The target is an anti-sigma factor antagonist from Streptomyces.

Target sequence: MGTTADLSQGYRVIRATGELDILTTPLLAGKLAEAQRGNRIPYLVADLTDVTFMDCTALGPLCTTRARCLDRTGWLRLVYSGRAVGLLLRAVDLTGAFPRYATVDAARQGVASAGCH

Starting antibody Fv, with VH and VL each numbered sequentially: VH: QVHLVQSGSELKKPGASVKVSCKASGYSISNGDIKWVRQAPGQGLEWMGWISAALGEIAYAQGFTGRFVFSLDTSVDTAFLEISSLKTEDTGIYYCATVYVTEDKDSNSPPKRDLVWGRGTLVTVSS VL: QSVLTQPPSASGTPGQSVNISCSGSSSNMEFSSVYWYQQLPGTAPKLLIYRNDKRMSGVPDRFSGSKSDTSASLAISGLRSEDEADYYCATVGSINFRELFGGGTKLTVL

Predicted starting complex, target first:
């Protein structure tokens, strides 16, 4: 499993803020779909730094997008620092699929945060 | 302003097929999801699944894989539910629903969000 | 199979308060938010409460929600005859990220 992207081909950032719930998840899904358009290998960073609440409705689109990026030899990496996202991912056992990146720059470089946050 | 207009009631015999439509009026489904919910007579609401125009993804709830097919025609902003090999237990009201965001252009007020439902389509399967 | 359990019925008189409970499990509620739907007789459902305790626009403040780890409650104060409806809790499960409705509670206003 690769941990390094070819940054010479670029990457795209999807930023979400506030609450991720059944009312906002379709907007996130739309941004993720838009970021995957075209023939480029999808190297995506979802920046969730300013997400204050997240429930399981957001995990579907994130998992689907991750799988599609991997199918095309790309990746989806998440930036989060708040407790809302980290607690949810741990509770549903998804930290392996979505290791924490502290910044967008760390995410594009594939440098995940060590251990405990 | 935004509504989901569903096709009219259907009376079918077991073994037939039905195609329920759900047309978005005042709203484009190209960047949204359409959710489907069944309600059998005298029963509660039951999630059937959803179809995402944005992600090009379909997810069916357990029990709705097989005879139930969701599809979209984004050129006419219409979602479809097709049920094949109808059984009497398929009798019920079938709802579509979507999230809609309304922005207030005249102020700094935050955008309003709503989960908009169609009025439902009664499908009756009777021999 | 995950189940959200609601009492099948509840009742009250105009002006009283009523609570409608919703019980779940770790897989369908503990790490998920709870949503409440109202279905008036002969109509489609509508979302009343999202994210456990947030009211949708236009929903009176006499409707309120609360949640603990595996239990949630919809409270209706100042009960009115127009509140007579079926009420459903719902979550998105943590295992497969699919929506799940409770069985519904029929509220009668006497």
């Amino acid at each position: 499993m690769g941990t390094t992207a070819d940054l010479s081909q670029g990457y795209r950032v999807i930023r979400a803020t506030g609450e991720l719930d059944i009312l906002t998840t379709p907007l996130l899904a739309g941004k993720l779909a838009e970021a995957q358009r075209g023939n480029r290998i999808p190297y995506l960073v979802a920046d969730l730094t300013d997400v204050t609440f997240m429930d399981c409705t957001a995990l579907g689109p994130l998992c689907t997008t991750r799988a599609r990026c991997l199918d095309r030899t790309g990746w989806l990496r998440l930036v989060y620092s708040g407790r809302a996202v980290g607690l949810l991912l741990r509770a549903v056992d998804l930290t392996g699929a979505f290791p924490r990146y502290a910044t967008v720059d760390a995410a594009r470089q594939g440098v995940a945060s060590a251990g405990c946050h | 302003q935004v509504h989901l207009v569903q096709s009219g009631s259907e009376l079918k015999k077991p073994g037939a097929s039905v195609k329920v439509s759900c047309k978005a009026s005042g709203y484009s489904i190209s960047n949204g999801d359409i959710k489907w919910v069944r309600q059998a007579p005298g029963q509660g609401l039951e999630w059937m699944g959803w179809i995402s125009a944005a992600l090009g993804e379909i997810a069916y709830a357990q029990g709705f894989t097989g005879r139930f097919v969701f599809s979209l025609d984004t050129s006419v902003d219409t979602a479809f539910l097709e049920i094949s090999s109808l059984k009497t237990e398929d009798t019920g009201i079938y709802y579509c629903a979507t999230v809609y965001v309304t922005e207030d252009k005249d102020s700094n007020s935050p955008p309003k969000r709503d989960l908009v439902w169609g009025r439902g389509t009664l499908v009756t399967v009777s021999s | 199979q995950s189940v959200l359990t609601q009492p099948p019925s509840a009742s009250g008189t105009p002006g009283q308060s009523v609570n409608i409970s919703c019980s779940g499990s770790s897989s369908n509620m503990e790490f998920s938010s709870v949503y409440w739907y109202q279905q008036l007789p002969g109509t489609a459902p509508k979302l009343l409460i999202y994210r456990n305790d947030k009211r949708m626009s236009g929903v009176p403040d006499r409707f309120s929600g609360s949640k603990s780890d595996t239990s949630a409650s919809l409270a209706i104060s100042g009960l009115r005859s127009e509140d007579e409806a079926d009420y459903y809790c719902a979550t998105v499960g943590s295992i497969n990220f699919r929506e799940l409705f409770g069985g519904g509670t029929k509220l009668t206003v006497l």

The structures and binding effects described here were all computed rather than measured.

Round 1 changed VH Leu55 to Trp and VH Glu57 to His, and left predicted binding about the same. The indole kept leucine's contacts with target Ala29, Ala33 and Pro61 and added Gly60 and Thr64, while histidine hydrogen-bonded to target Arg68 instead of Thr64. The extra contact brought no clear gain, so the start remained the best design so far.

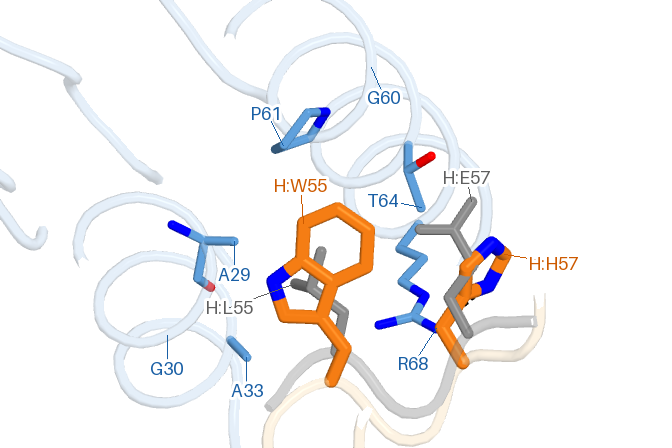
VH Leu55 to Trp and VH Glu57 to His near target Ala29, Pro61, Thr64 and Arg68, with old side chains gray, new ones orange and target residues blue. The close-ups each come from a single predicted structure, whose polar contacts are dashed; a bond that most other predictions lack is treated as absent in the text.

Round 2 combined VH Leu55 to Glu with VL Ser33 to Lys, Ser94 to Gln and Phe97 to Tyr, and was inferior by the score. Glutamate gave up leucine's packing, lysine lost serine's hydrogen bond to target Asp55, and tyrosine lost target Cys56 and Leu94. These losses probably outweighed glutamine's contact with Cys56 and a new salt bridge from VH Glu57 to target Arg68.

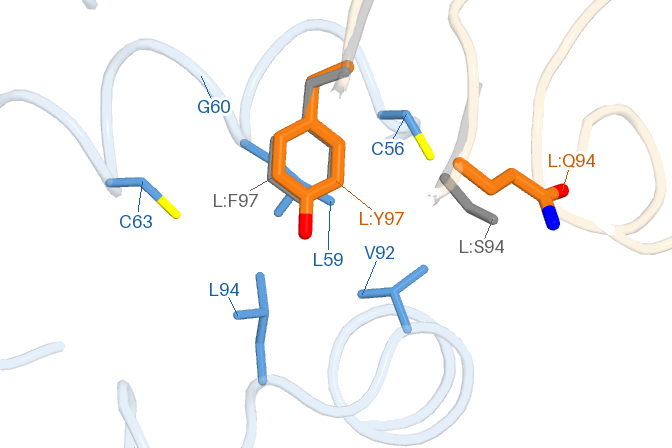
VL Phe97 to Tyr and VL Ser94 to Gln beside target Cys56, Leu59, Gly60 and Leu94.

Round 3, VH Leu55 to Asn with VL Phe31 to Tyr, was predicted to strengthen binding and became the best design so far. Asparagine retained only target Ala33, and tyrosine still rested on target Ala91. The gain may have come from shifts elsewhere: the VH Ala54 backbone hydrogen-bonded to target Arg37 and VH Glu57 paired with target Arg68, although other hydrogen bonds were lost.

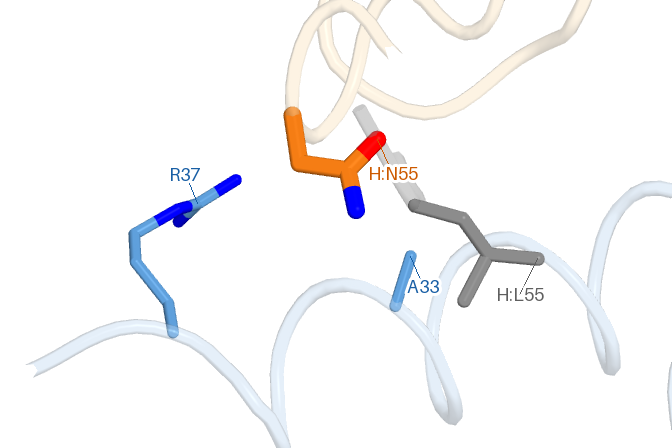
VH Leu55 to Asn near target Ala33 and Arg37, with the old binder overlaid on the new pose.

In round 4, VL Tyr31 to Ile, Ser32 to Thr and Val92 to Leu were predicted to weaken binding greatly. Isoleucine still touched target Ala91, threonine stayed marginal, and leucine exchanged target Cys56 for Ile22. The VH Glu57 salt bridge disappeared, as did VL Leu47's contact with target Leu23. Losing the aromatic ring may also have mattered.

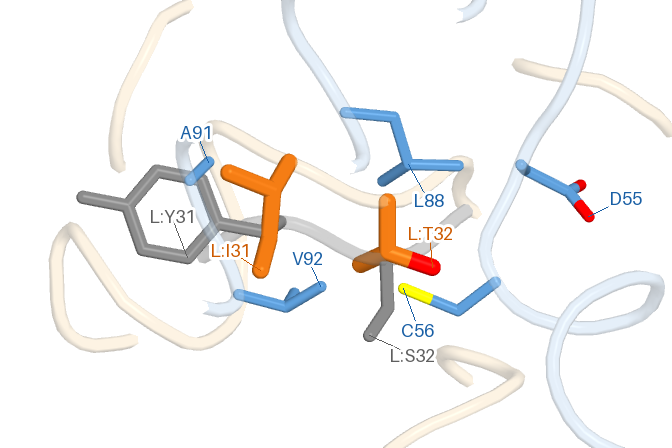
VL Tyr31 to Ile and VL Ser32 to Thr near target Cys56, Leu88 and Ala91.

Round 5 introduced VH Ala54 to Asp with VL Tyr50 to Arg, Arg51 to Asn and Phe97 to Ile, and was far inferior by the score. The complex could not be modelled reliably, so the new contacts were unknown. The replaced VL residues had covered target Leu23, formed a salt bridge with Asp21 and packed against the helix around Leu59, so several supports may have gone at once.

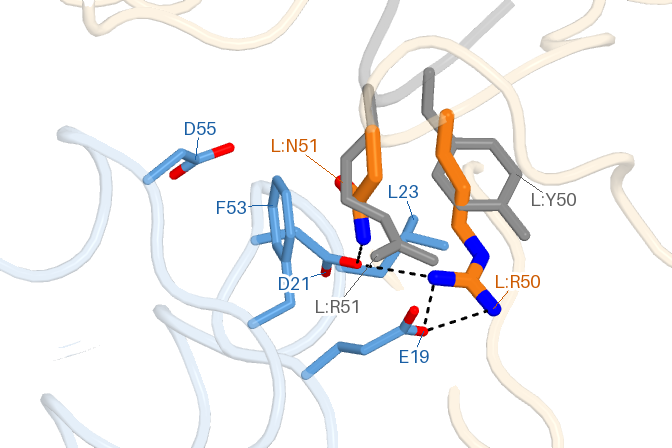
VL Arg51 to Asn and VL Tyr50 to Arg with target Glu19, Asp21, Leu23 and Phe53.

Round 6 made VH Asn31 to Tyr, Val99 to Ala and Leu115 to Thr, plus VL Tyr31 to Leu. Predicted binding weakened sharply. The shorter alanine in CDR-H3 lost target Pro26, while the other VH sites remained peripheral. Leucine kept target Ala91, but as in round 4, an aliphatic residue at VL 31 accompanied a large drop that the contacts only partly explained.

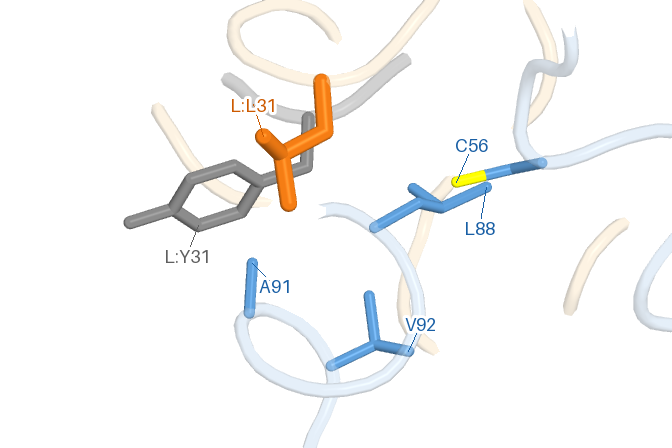
VL Tyr31 to Leu beside target Cys56, Leu88, Ala91 and Val92.

Round 7 changed VH Asn31 to Lys, Ile34 to Val and Asn55 to Phe, and was superior by the score. Lysine and valine made no lasting target contact. Phenylalanine lay against target Ala29, Pro61, Thr64 and Arg68, and the backbones of VH 55 and 56 regained hydrogen bonds to Arg68. A nonpolar ring plausibly suited this helical surface, though it was not tested alone. All three mutations were carried forward.

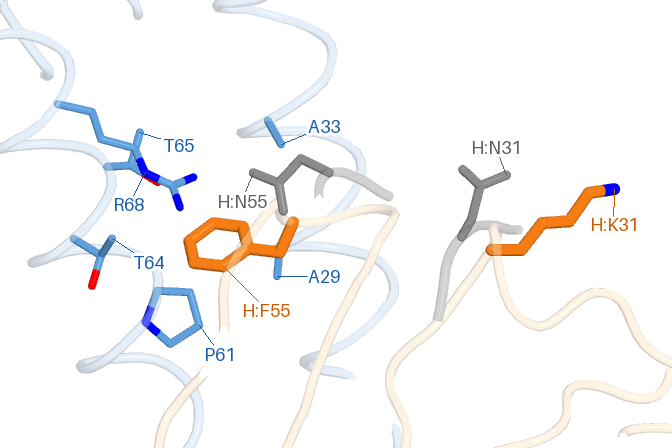
VH Asn55 to Phe and VH Asn31 to Lys with target Ala29, Pro61, Thr64 and Arg68, the old binder superposed on the new pose.

Round 8, VH Phe55 to Trp with VH Glu57 to Asp, was predicted to weaken binding. Aspartate formed a salt bridge with target Arg68, but tryptophan packed only on target Ala29 and Ala33. It had reached Pro61 and Thr64 in round 1, so its placement apparently depended on its neighbours.

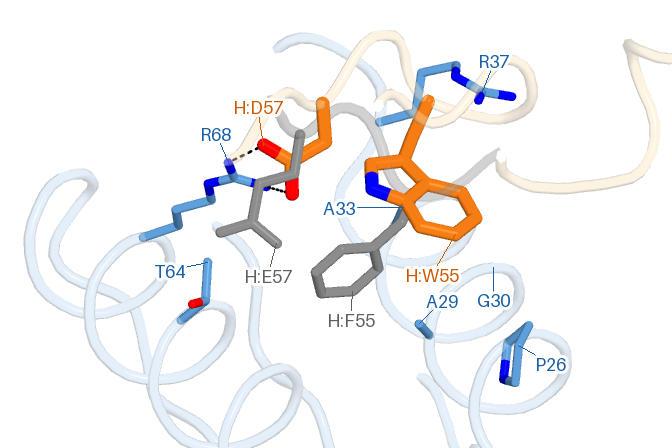
VH Phe55 to Trp and VH Glu57 to Asp near target Ala29, Ala33 and Arg68, with the old binder overlaid on the new pose.

With VH Ala54 to Pro and VH Phe55 to Tyr, round 9 was inferior by the score. Proline, which has no amide hydrogen, lost the backbone hydrogen bond to target Arg37. Tyrosine moved to target Ala33, Glu34 and Arg37, and its hydrogen bond to Glu34 seemingly did not repay leaving the Pro61 surface.

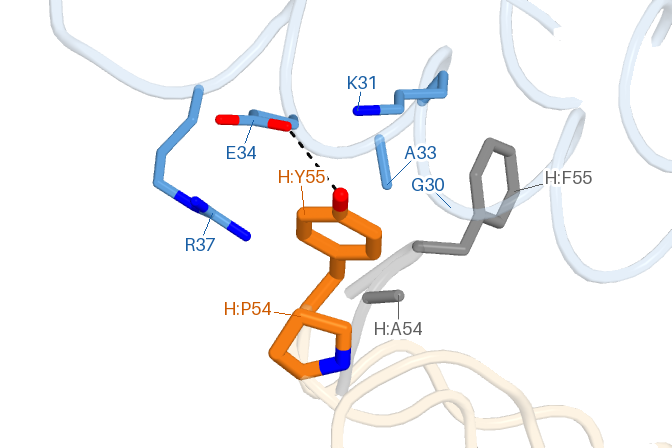
VH Phe55 to Tyr and VH Ala54 to Pro near target Ala33, Glu34 and Arg37, the old binder superposed on the new pose.

Round 10 paired VH Arg113 to Leu with VL Arg51 to His, and predicted binding weakened. Leucine kept target Leu23 and Thr24 and added Leu27. Histidine stayed against target Glu19 and Phe53 but lost the salt bridge to Asp21, a likely cost of putting a shorter, mostly neutral residue at an acidic site.

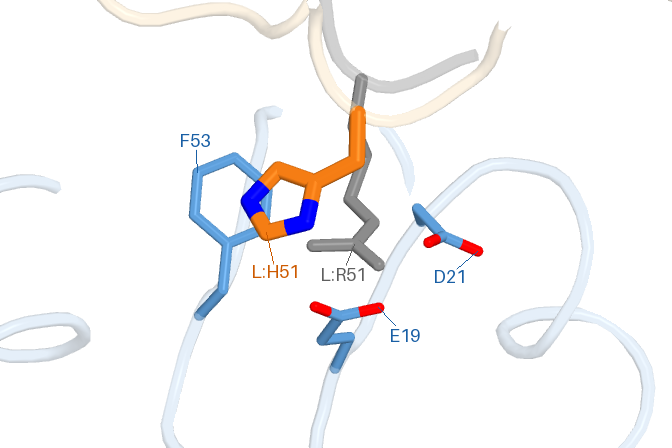
VL Arg51 to His facing target Glu19, Asp21 and Phe53.

In round 11, VH Phe55 to Tyr and VH Arg113 to Trp proved far inferior by the score. This time tyrosine stayed near phenylalanine's position and hydrogen-bonded to the target Pro61 backbone. Tryptophan lost target Thr24, and VL Met56 came away from target Leu23. The bulky indole may have disturbed that patch, though these changes hardly explained so large a drop.

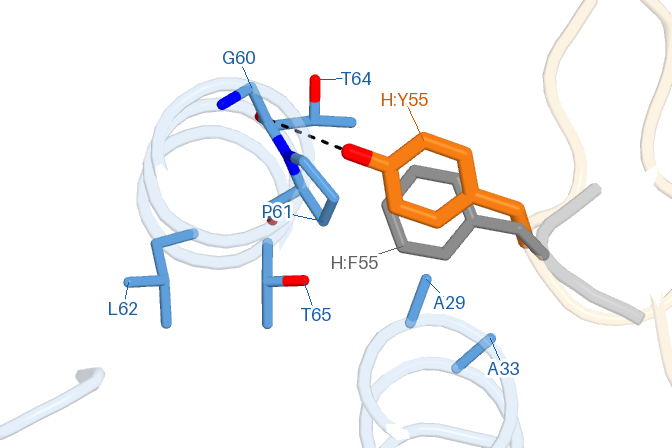
VH Phe55 to Tyr beside target Ala29, Pro61 and Thr64.

Round 12 combined VH Asp33 to Pro with VL Tyr35 to Gln, Tyr50 to Leu and Gly93 to Thr. It was predicted to strengthen binding and became the best design so far. Proline packed against target Pro26, which aspartate had only grazed, and leucine extended from target Leu23 to Asp21 and Ile22. Glutamine still touched Ile22 but lost tyrosine's hydrogen bonds, and threonine remained marginal. VL Ser33 gained a backbone hydrogen bond to target Asp55, and VL Tyr31 reached target Val92. Closer nonpolar packing may have driven the shared gain.

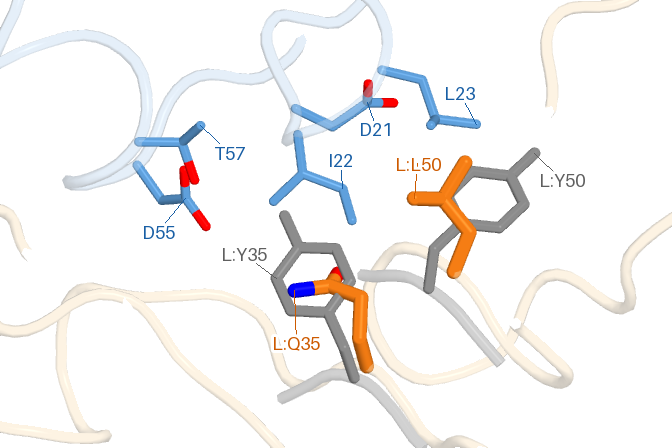
VL Tyr35 to Gln and VL Tyr50 to Leu around target Asp21, Ile22, Leu23 and Asp55.

Round 13, VH Leu115 to Tyr with VL Arg51 to Ile, was inferior by the score. Tyrosine gained contact with target Leu23. Isoleucine touched the same residues as arginine but could not form the salt bridge to target Asp21, suggesting that charge mattered there. VL Leu50 also lost target Ile22.

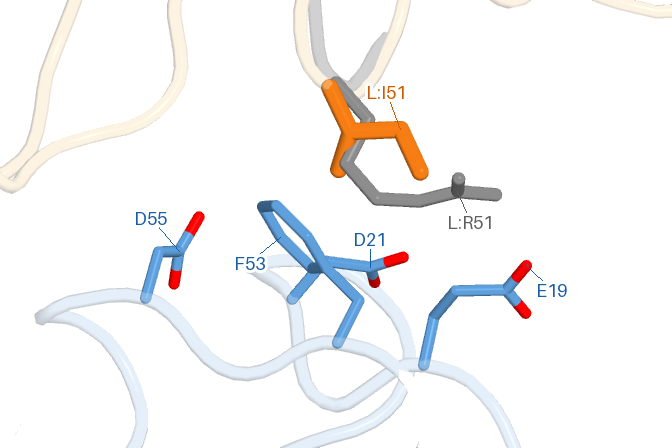
VL Arg51 to Ile against target Glu19, Asp21 and Phe53.

Round 14 changed VL Arg51 to Ser and VL Met56 to Val, which was predicted to weaken binding. Serine retained only target Phe53, and the shorter valine no longer reached target Leu23. VL Lys54 formed a salt bridge with target Glu19, apparently too little to compensate.

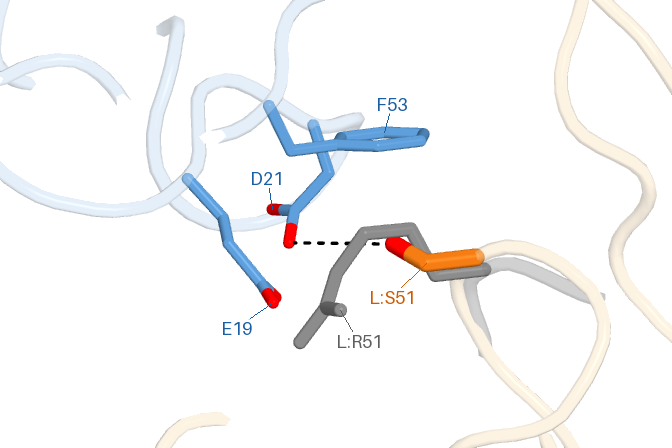
VL Arg51 to Ser near target Glu19, Asp21 and Phe53.

Round 15 brought VH Ala53 to Ile and Gly56 to Tyr together with VL Tyr31 to Met and Phe97 to Pro. It was far inferior by the score. Isoleucine stayed clear of the target, and the new tyrosine touched target Ala33. Methionine reached target Leu88 but lost Val92 and a backbone hydrogen bond with Cys56, while proline abandoned target Leu59, Gly60 and Cys63. Removing both VL rings was the likeliest cause.

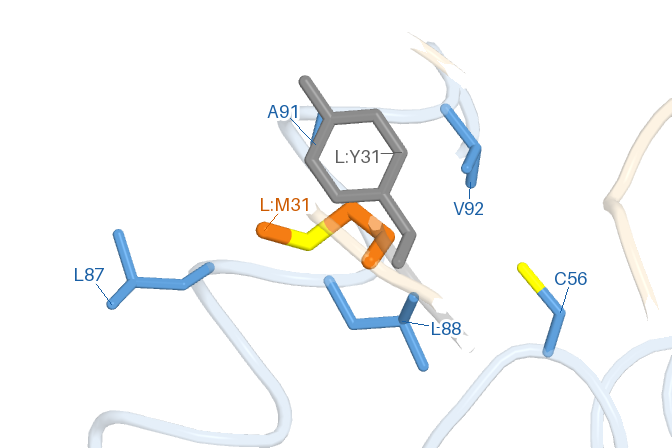
VL Tyr31 to Met among target Cys56, Leu88, Ala91 and Val92.

The round 12 design was the best overall, far superior to the start by the score and with a confidently predicted interface. It carried VH Lys31, Pro33, Val34 and Phe55, and VL Tyr31, Gln35, Leu50 and Thr93.

Final sequence: VH: QVHLVQSGSELKKPGASVKVSCKASGYSISKGPVKWVRQAPGQGLEWMGWISAAFGEIAYAQGFTGRFVFSLDTSVDTAFLEISSLKTEDTGIYYCATVYVTEDKDSNSPPKRDLVWGRGTLVTVSS VL: QSVLTQPPSASGTPGQSVNISCSGSSSNMEYSSVQWYQQLPGTAPKLLILRNDKRMSGVPDRFSGSKSDTSASLAISGLRSEDEADYYCATVTSINFRELFGGGTKLTVL

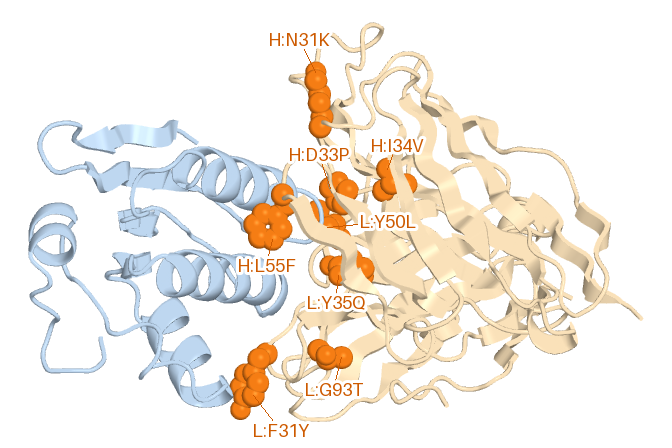
The whole final complex, with the target pale blue, the binder pale orange and side chains that differ from the start as orange spheres.

Because mutations always came in groups, the preferences at single positions are inferences. The predictions favored nonpolar cover for target Ile22, Leu23 and Pro26, supplied chiefly by VL Leu47, Leu50 and Met56 and VH Pro33 and Val99, with VH Arg113 lying along Leu23 and Thr24. They favored arginine at VL 51 to pair with target Asp21, and a small hydrogen-bonding serine at VL 33 for target Asp55. On the helices, they favored aromatic rings: VH Phe55 over target Pro61 and Thr64 with its backbone bonded to Arg68, VL Phe97 on target Leu59, Gly60 and Cys63, and VL Tyr31 on target Ala91 and Val92.

They disfavored designs that removed the charge at VL 51, replaced VL Phe97, put a nonaromatic residue at VL 31, swapped VH Phe55 for tyrosine or tryptophan, shortened VH Val99 or VL Met56, or placed tryptophan at VH 113.